Side-chain swaps in a nanobody against a Dabb family protein

The starting design is a 112-residue nanobody (VHH) that sits against a helical face of a Dabb family protein from an unclassified Aureispira. Every structure and outcome here comes from computation, not measurement.

Target: MGCKLEKMLRHIVLFKIFDPEHNIPKAMAFFYTLPEIEEVQHFSLQQDQDSILLYTEFESKAALKIYLEHDIHTEVKRNTERLIEEKKIFDF

Starting nanobody: EVQLVESGGGLVQAGGSLRLSCVASGIDSFDGLHAWYRQPPGNERDWVATIWGSIKQYADSVKGRFTVSRDNAKNTLYLQMNSLEPEDTATYYCWDSDHDIWGQGTLVTVSS

This is the structural model for those sequences.
Amino acid sequence: MGCKLEKMLRHIVLFKIFDPEHNIPKAMAFFYTLPEIEEVQHFSLQQDQDSILLYTEFESKAALKIYLEHDIHTEVKRNTERLIEEKKIFDF
Amino acid sequence: EVQLVESGGGLVQAGGSLRLSCVASGIDSFDGLHAWYRQPPGNERDWVATIWGSIKQYADSVKGRFTVSRDNAKNTLYLQMNSLEPEDTATYYCWDSDHDIWGQGTLVTVSS
């Protein structure tokens, strides 16, 4: 068991959802497929009244780029984009 | 007109098993994302499992006990539920993403 000093890249997206009572469950079903992407090292979803917080971690900026361009990510985006009123991205 | 009908719910003792079915009718294709949700009495509807092509994902609370599957030839989605516990008591719903429709739900009651 080694102590890892390498800092993970955190990619956090806050989605504001149109008609949240009906659309948050739908968006969540698609978002839950994202951990199939190998580069995702940590994954969680949180929701409140009208928003979904998507938390992911990656080993590097290169890994994040692979994730963003992955076929699964592209299909999730295509299937959820009209449900999303606004999104804010926080990388650190 | 597209409809989803769940079945297979009922009363079962803790440790038991049930297999839920969700049959689609009036549908041209059954190849989009499908999901199972459950609503415990007095609580919000919670995600249980997703199937999308070869992708299967499960809520942590059911992982290792529940298996989602699909028979596209029969337009049917399944949820195999093993090692059931009282906390699994809920109305179970299926969802078809392509048509944006829900089933009516099937009640599962797990007694101790």

Numbering runs sequentially along each chain, not by an antibody scheme. The binder's L33 (CDR1) rests on target A29 and F30. In CDR2, W52 covers target F30, T33, E75 and V76, I55 meets target T33, E36 and I72, and Q57 hydrogen-bonds to target E36. In CDR3, W95 lies across target K26, A29 and F30, S97 touches target F30, and D100 forms a salt bridge with target K26. Framework Y37 and W102 flank target P25, and W47 leans on target Y32.

Each round makes swaps in the binder and compares the result with the current lead, the best design so far.

Round 1. Problem: Do T50I and I55L together tend to improve or spoil predicted binding?

Solution: They spoil it badly in the prediction. In CDR2, binder T50 only grazes target A29 and T33, while I55 fits against target T33, E36 and I72. The variant has no reliable placement on the target. Extra bulk at 50 or altered branching at 55 could be responsible.

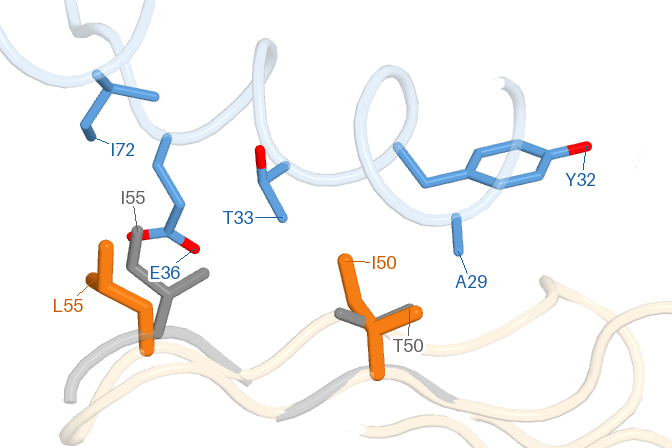
T50I and I55L, laid onto the earlier pose near target A29, T33, E36 and I72, with old side chains gray, new ones orange and target residues blue. Only one of the repeated predictions is pictured each time, with dashes for its possible hydrogen bonds; the text goes by what most predictions agree on, which may be fewer bonds.

Round 2. Problem: What is the expected effect of L33F on binding?

Solution: It is expected to diminish binding greatly. The binder's leucine rests on target A29 and F30, and with phenylalanine no dependable complex emerges. Both side chains are hydrophobic, so the likely trouble is the size and shape of the ring.

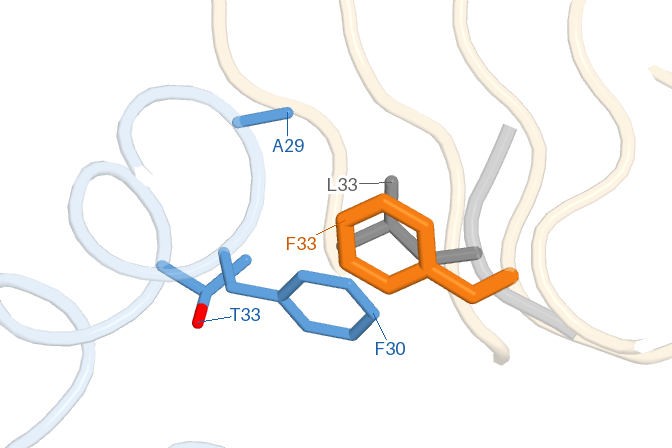
L33F beside target A29, F30 and T33.

Round 3. Problem: Does the L33Q, S97A variant lose or gain predicted affinity relative to the current lead?

Solution: It loses a great deal of predicted affinity. Binder L33 and S97 both touch target F30, and the variant's position becomes uncertain. Glutamine brings a polar amide to a nonpolar patch, while alanine removes a hydroxyl from CDR3. Either could contribute.

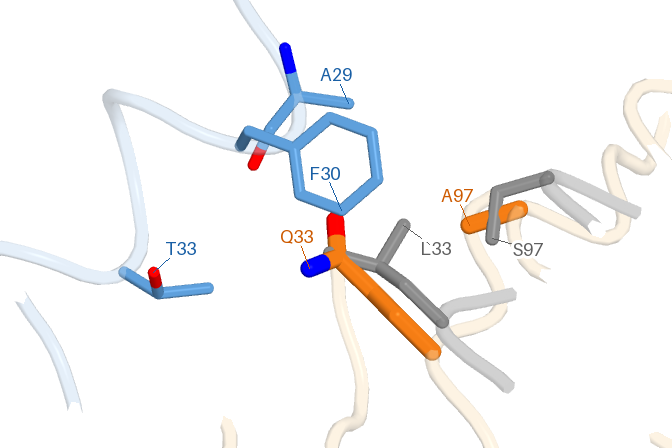
L33Q and S97A with target A29, F30 and T33.

Round 4. Problem: Would L33I with A35P be considered affinity-maturing in the model?

Solution: No, the pair erodes modelled affinity. Binder I33 still meets target A29 and F30, and P35 presses on target A29, which alanine only brushed. However, binder W95 loses its own contact with that residue, so the new CDR1 packing may come at the expense of CDR3.

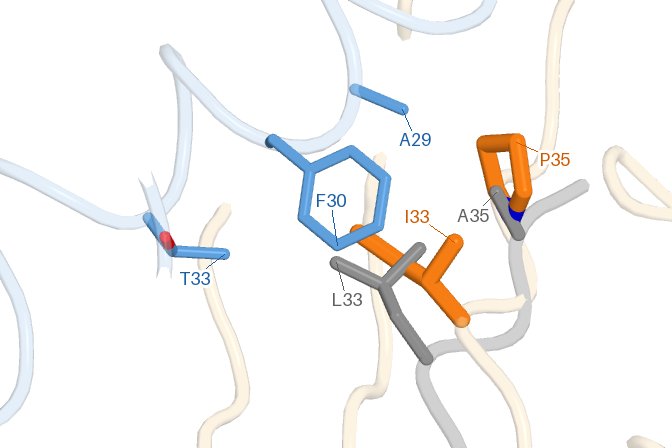
L33I and A35P near target A29, F30 and T33.

Round 5. Problem: Is the nanobody predicted to bind worse after Q57R and H99R?

Solution: No, it is predicted to bind far better, and both swaps enter the current lead. Binder Q57 offers a hydrogen bond to target E36. The longer, positively charged arginine forms a salt bridge there, lies along target P35 and E36, and hydrogen-bonds to the backbone of target Y32. Binder position 99, in CDR3, has no lasting contact before or after. R57 is thus the likelier cause, though this round does not isolate it.

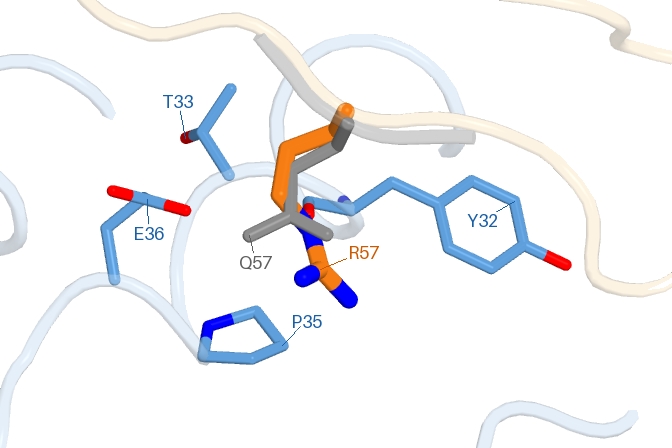
Q57R with target Y32, T33, P35 and E36.

Round 6. Problem: Does L33I alone leave predicted binding intact?

Solution: No, it severely impairs predicted binding. Isoleucine keeps the contacts with target A29 and F30, and binder W102 picks up packing on target P25, but binder W95 loses target F30. Isoleucine branches closer to the backbone than leucine and may disturb its neighbours, although the contacts hardly explain so large a drop.

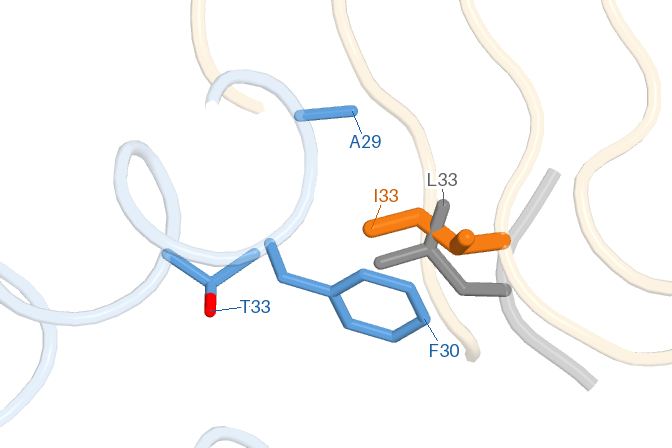
L33I against target A29, F30 and T33.

Round 7. Problem: Does R57F tend to improve or spoil predicted binding?

Solution: It spoils predicted binding by a wide margin, and the nanobody can no longer be placed with confidence. Phenylalanine can neither pair with the charge of target E36 nor donate a hydrogen bond to the backbone of target Y32. Hydrophobic bulk appears a poor replacement for those interactions.

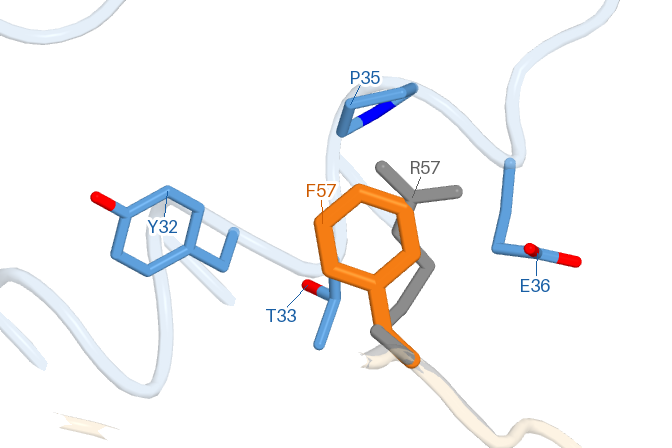
R57F, laid onto the earlier pose beside target Y32, T33, P35 and E36.

Round 8. Problem: What effect are W95A and D100E expected to have on binding?

Solution: They are expected to weaken it sharply, leaving no trustworthy pose. Alanine removes the binder's ring from target K26, A29 and F30, while glutamate lengthens the acid that paired with target K26. A gap left at 95 is a plausible cause, but the two effects cannot be separated.

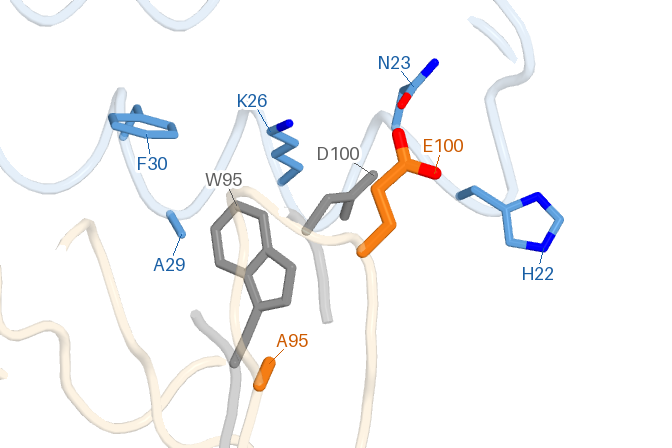
W95A and D100E near target H22, K26, A29 and F30.

Round 9. Problem: Does the L33S, I55V variant lose or gain predicted affinity?

Solution: It loses heavily in the prediction. Both swaps shrink binder side chains, one facing target A29 and F30, the other target T33, E36 and I72. No convincing pose remains, perhaps because too little nonpolar surface is left to cover these patches.

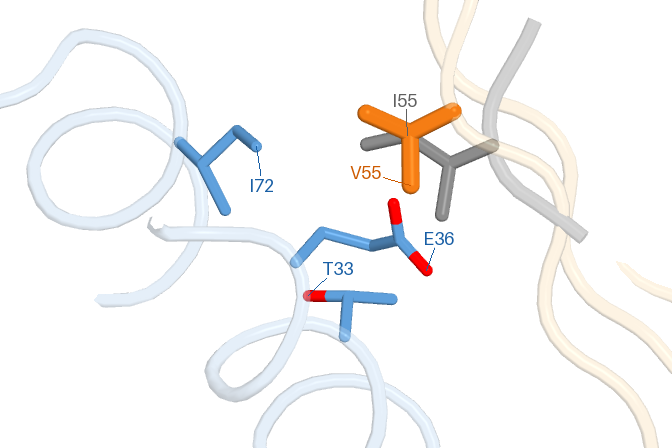
I55V with target T33, E36 and I72.

Round 10. Problem: Would K56R with R57Q count as affinity-maturing in the model?

Solution: No, modelled affinity falls steeply. Binder position 56 only skims target E36, whether lysine or arginine. Q57 keeps a hydrogen bond to target E36 but gives up the salt bridge, the packing and the backbone bond to target Y32. Binder W102 gains contact with target P25, to no avail. Since binder R99 is still present, this supports R57 as the source of the gain in round 5, and suggests that an arginine next door cannot stand in.

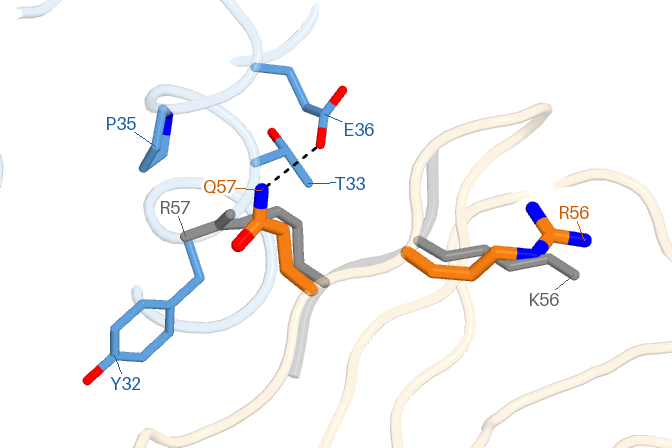
K56R and R57Q near target Y32, P35 and E36.

Round 11. Problem: Is predicted binding worse after H34L and W52Y?

Solution: Yes, it is predicted to be much worse. Binder Y52 retains target T33 and E75 but loses F30 and V76, the hydrophobic partners of the larger tryptophan. That lost reach may explain the decline. Binder position 34, in CDR1, makes no steady contact either way, though an indirect effect is possible.

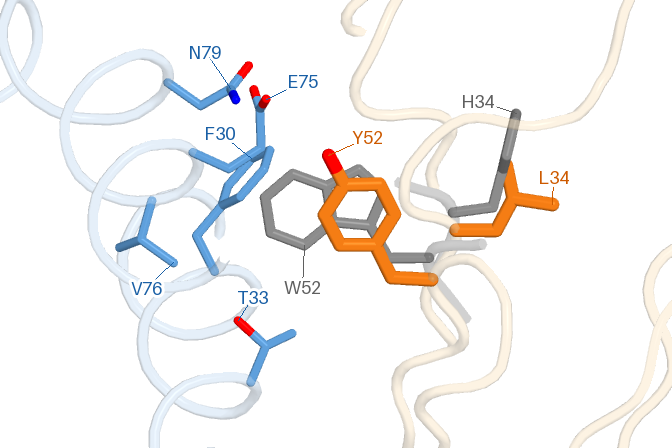
W52Y and H34L with target F30, T33, E75 and V76.

Round 12. Problem: Do L33F and R57H leave predicted binding intact?

Solution: No, predicted binding suffers greatly and the pose is unresolved. L33F, facing target A29 and F30, already fares badly alone. Histidine is shorter than arginine and mostly uncharged, so it probably pairs less well with target E36, but its share of the loss is unknown.

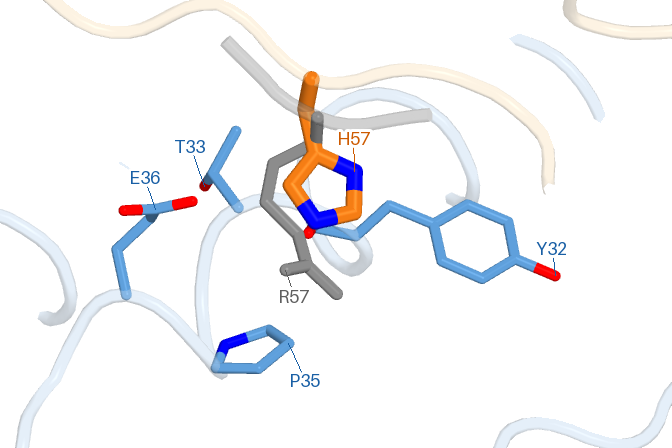
R57H beside target Y32, T33, P35 and E36.

Round 13. Problem: Does I55Y tend to improve or spoil predicted binding?

Solution: It spoils predicted binding considerably. The binder's tyrosine still reaches target E36 and I72 but no longer rests on target T33. A flat ring apparently cannot fill the space as compact, branched isoleucine does.

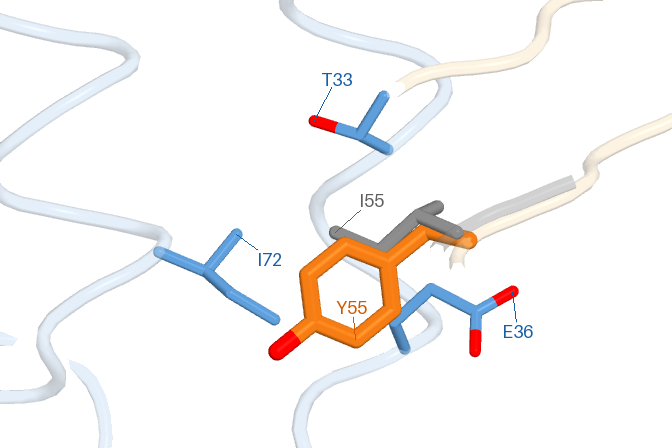
I55Y with target T33, E36 and I72.

Round 14. Problem: What is the expected effect of W52L with R57Q?

Solution: Binding is expected to be far weaker, with no settled placement. Leucine is much smaller than the binder's tryptophan, which spans target F30, T33, E75 and V76, and glutamine removes the charge facing target E36. Both changes plausibly loosen CDR2, but neither is isolated.

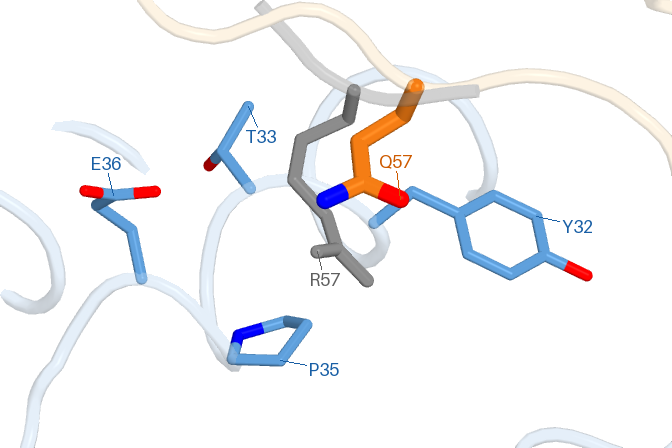
R57Q near target Y32, T33, P35 and E36.

Round 15. Problem: Does I55L alone lose or gain predicted affinity?

Solution: Predicted affinity drops substantially. Like tyrosine, leucine keeps target E36 and I72 but loses target T33. Farther away, binder Y37 stops packing on target P25, and binder W95 on target F30. Leucine and isoleucine are isomers, so the position of the branch seems to matter, perhaps for how the whole nanobody sits.

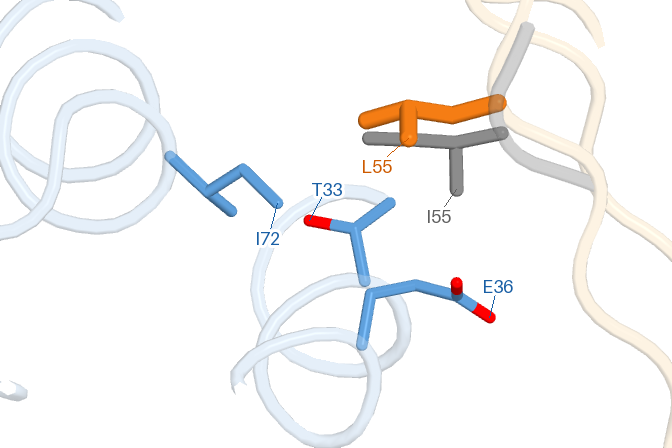
I55L against target T33, E36 and I72.

Round 16. Problem: Would H34T with W95F be considered affinity-maturing in the model?

Solution: Yes, the pair raises modelled affinity, and both swaps join the current lead. Binder F95 keeps target K26 while letting go of A29 and F30. Meanwhile, binder S97 gains a backbone hydrogen bond to target K26, and binder W102 packs on target P25. The smaller ring may let CDR3 settle more favorably. Binder T34, like the histidine before it, has no steady target contact, but it could act indirectly, so neither swap takes sole credit.

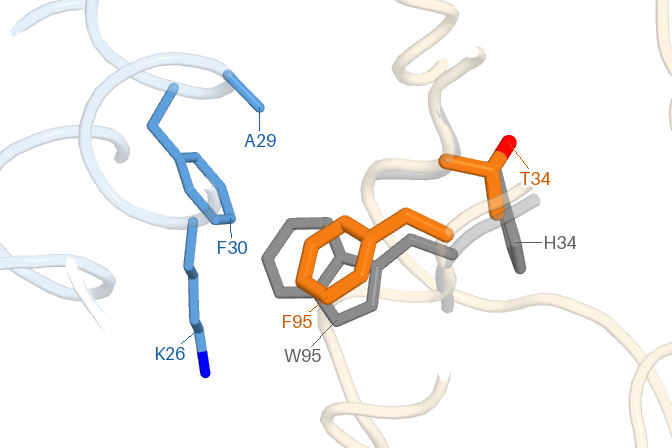
W95F and H34T near target K26, A29 and F30.

Round 17. Problem: Is the nanobody predicted to bind worse after L33Y and R57Y?

Solution: Yes, it is predicted to bind far worse, and no credible pose is found. One tyrosine may crowd target A29 and F30, while the other lacks the positive charge that suits target E36. Phenylalanine alone at either binder position is also strongly disfavored.

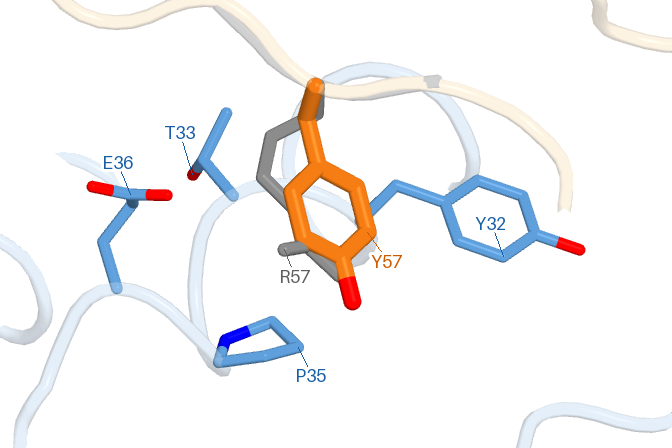
R57Y, laid onto the earlier pose with target Y32, T33, P35 and E36.

Round 18. Problem: Does D100I leave predicted binding intact?

Solution: Yes, and it improves predicted binding, so this variant becomes the current lead. The binder gives up its salt bridge to target K26, and isoleucine instead packs on target H22 and K26. Binder F95 now reaches target P25, and binder S97 packs on target K26. Lysine has a long hydrocarbon stem, and covering it may be worth more here than pairing with its charged tip.

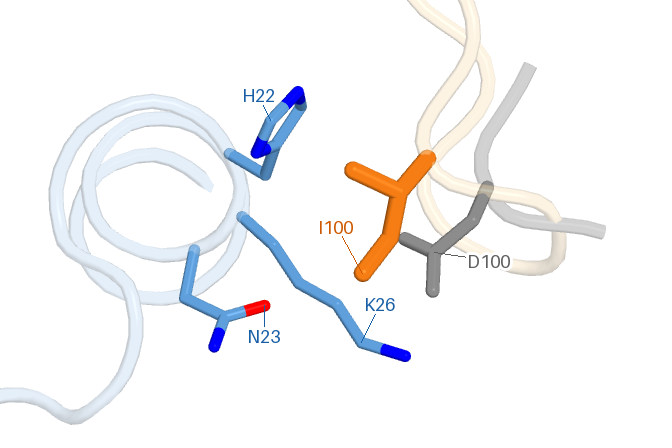
D100I with target H22, N23 and K26.

The best design overall carries H34T, Q57R, W95F, H99R and D100I. Its modelled interface is confident, and it is predicted to bind far better than the starting design.

Final nanobody: EVQLVESGGGLVQAGGSLRLSCVASGIDSFDGLTAWYRQPPGNERDWVATIWGSIKRYADSVKGRFTVSRDNAKNTLYLQMNSLEPEDTATYYCFDSDRIIWGQGTLVTVSS

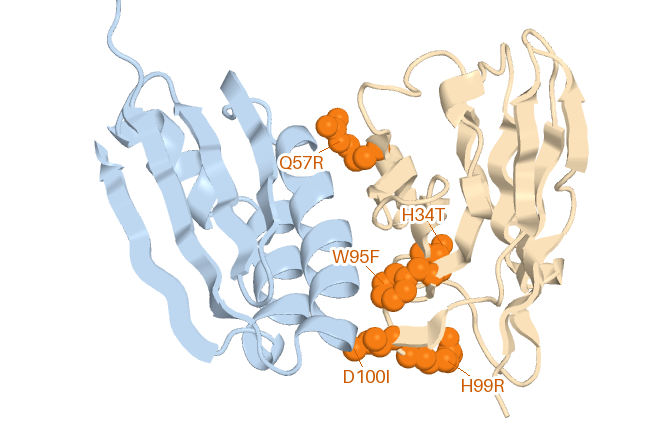
The whole final complex, with the target pale blue, the binder pale orange and side chains that differ from the start as orange spheres.

What does this target want from a binder? Across the middle of the site, the predictions favor closely fitted hydrophobic side chains: leucine at binder 33 against target A29 and F30, tryptophan at 52 across target F30, T33, E75 and V76, and isoleucine at 55 against target T33, E36 and I72. At the acidic edge, they favor arginine at binder 57, which reaches both target E36 and the backbone of target Y32.

Around target H22, P25 and K26, they favor nonpolar packing from binder F95 (tested together with T34) and I100, alongside the backbone hydrogen bond from binder S97. Framework Y37, W47 and W102 complete the interface at target P25 and Y32, though they are never varied.

The predictions argue against aromatic rings or altered branching at binder 33 and 55, and against giving up arginine at 57. With less certainty, because these swaps come in pairs, they also disfavor small or polar residues at 33, smaller side chains at 52 and 55, and alanine at 95.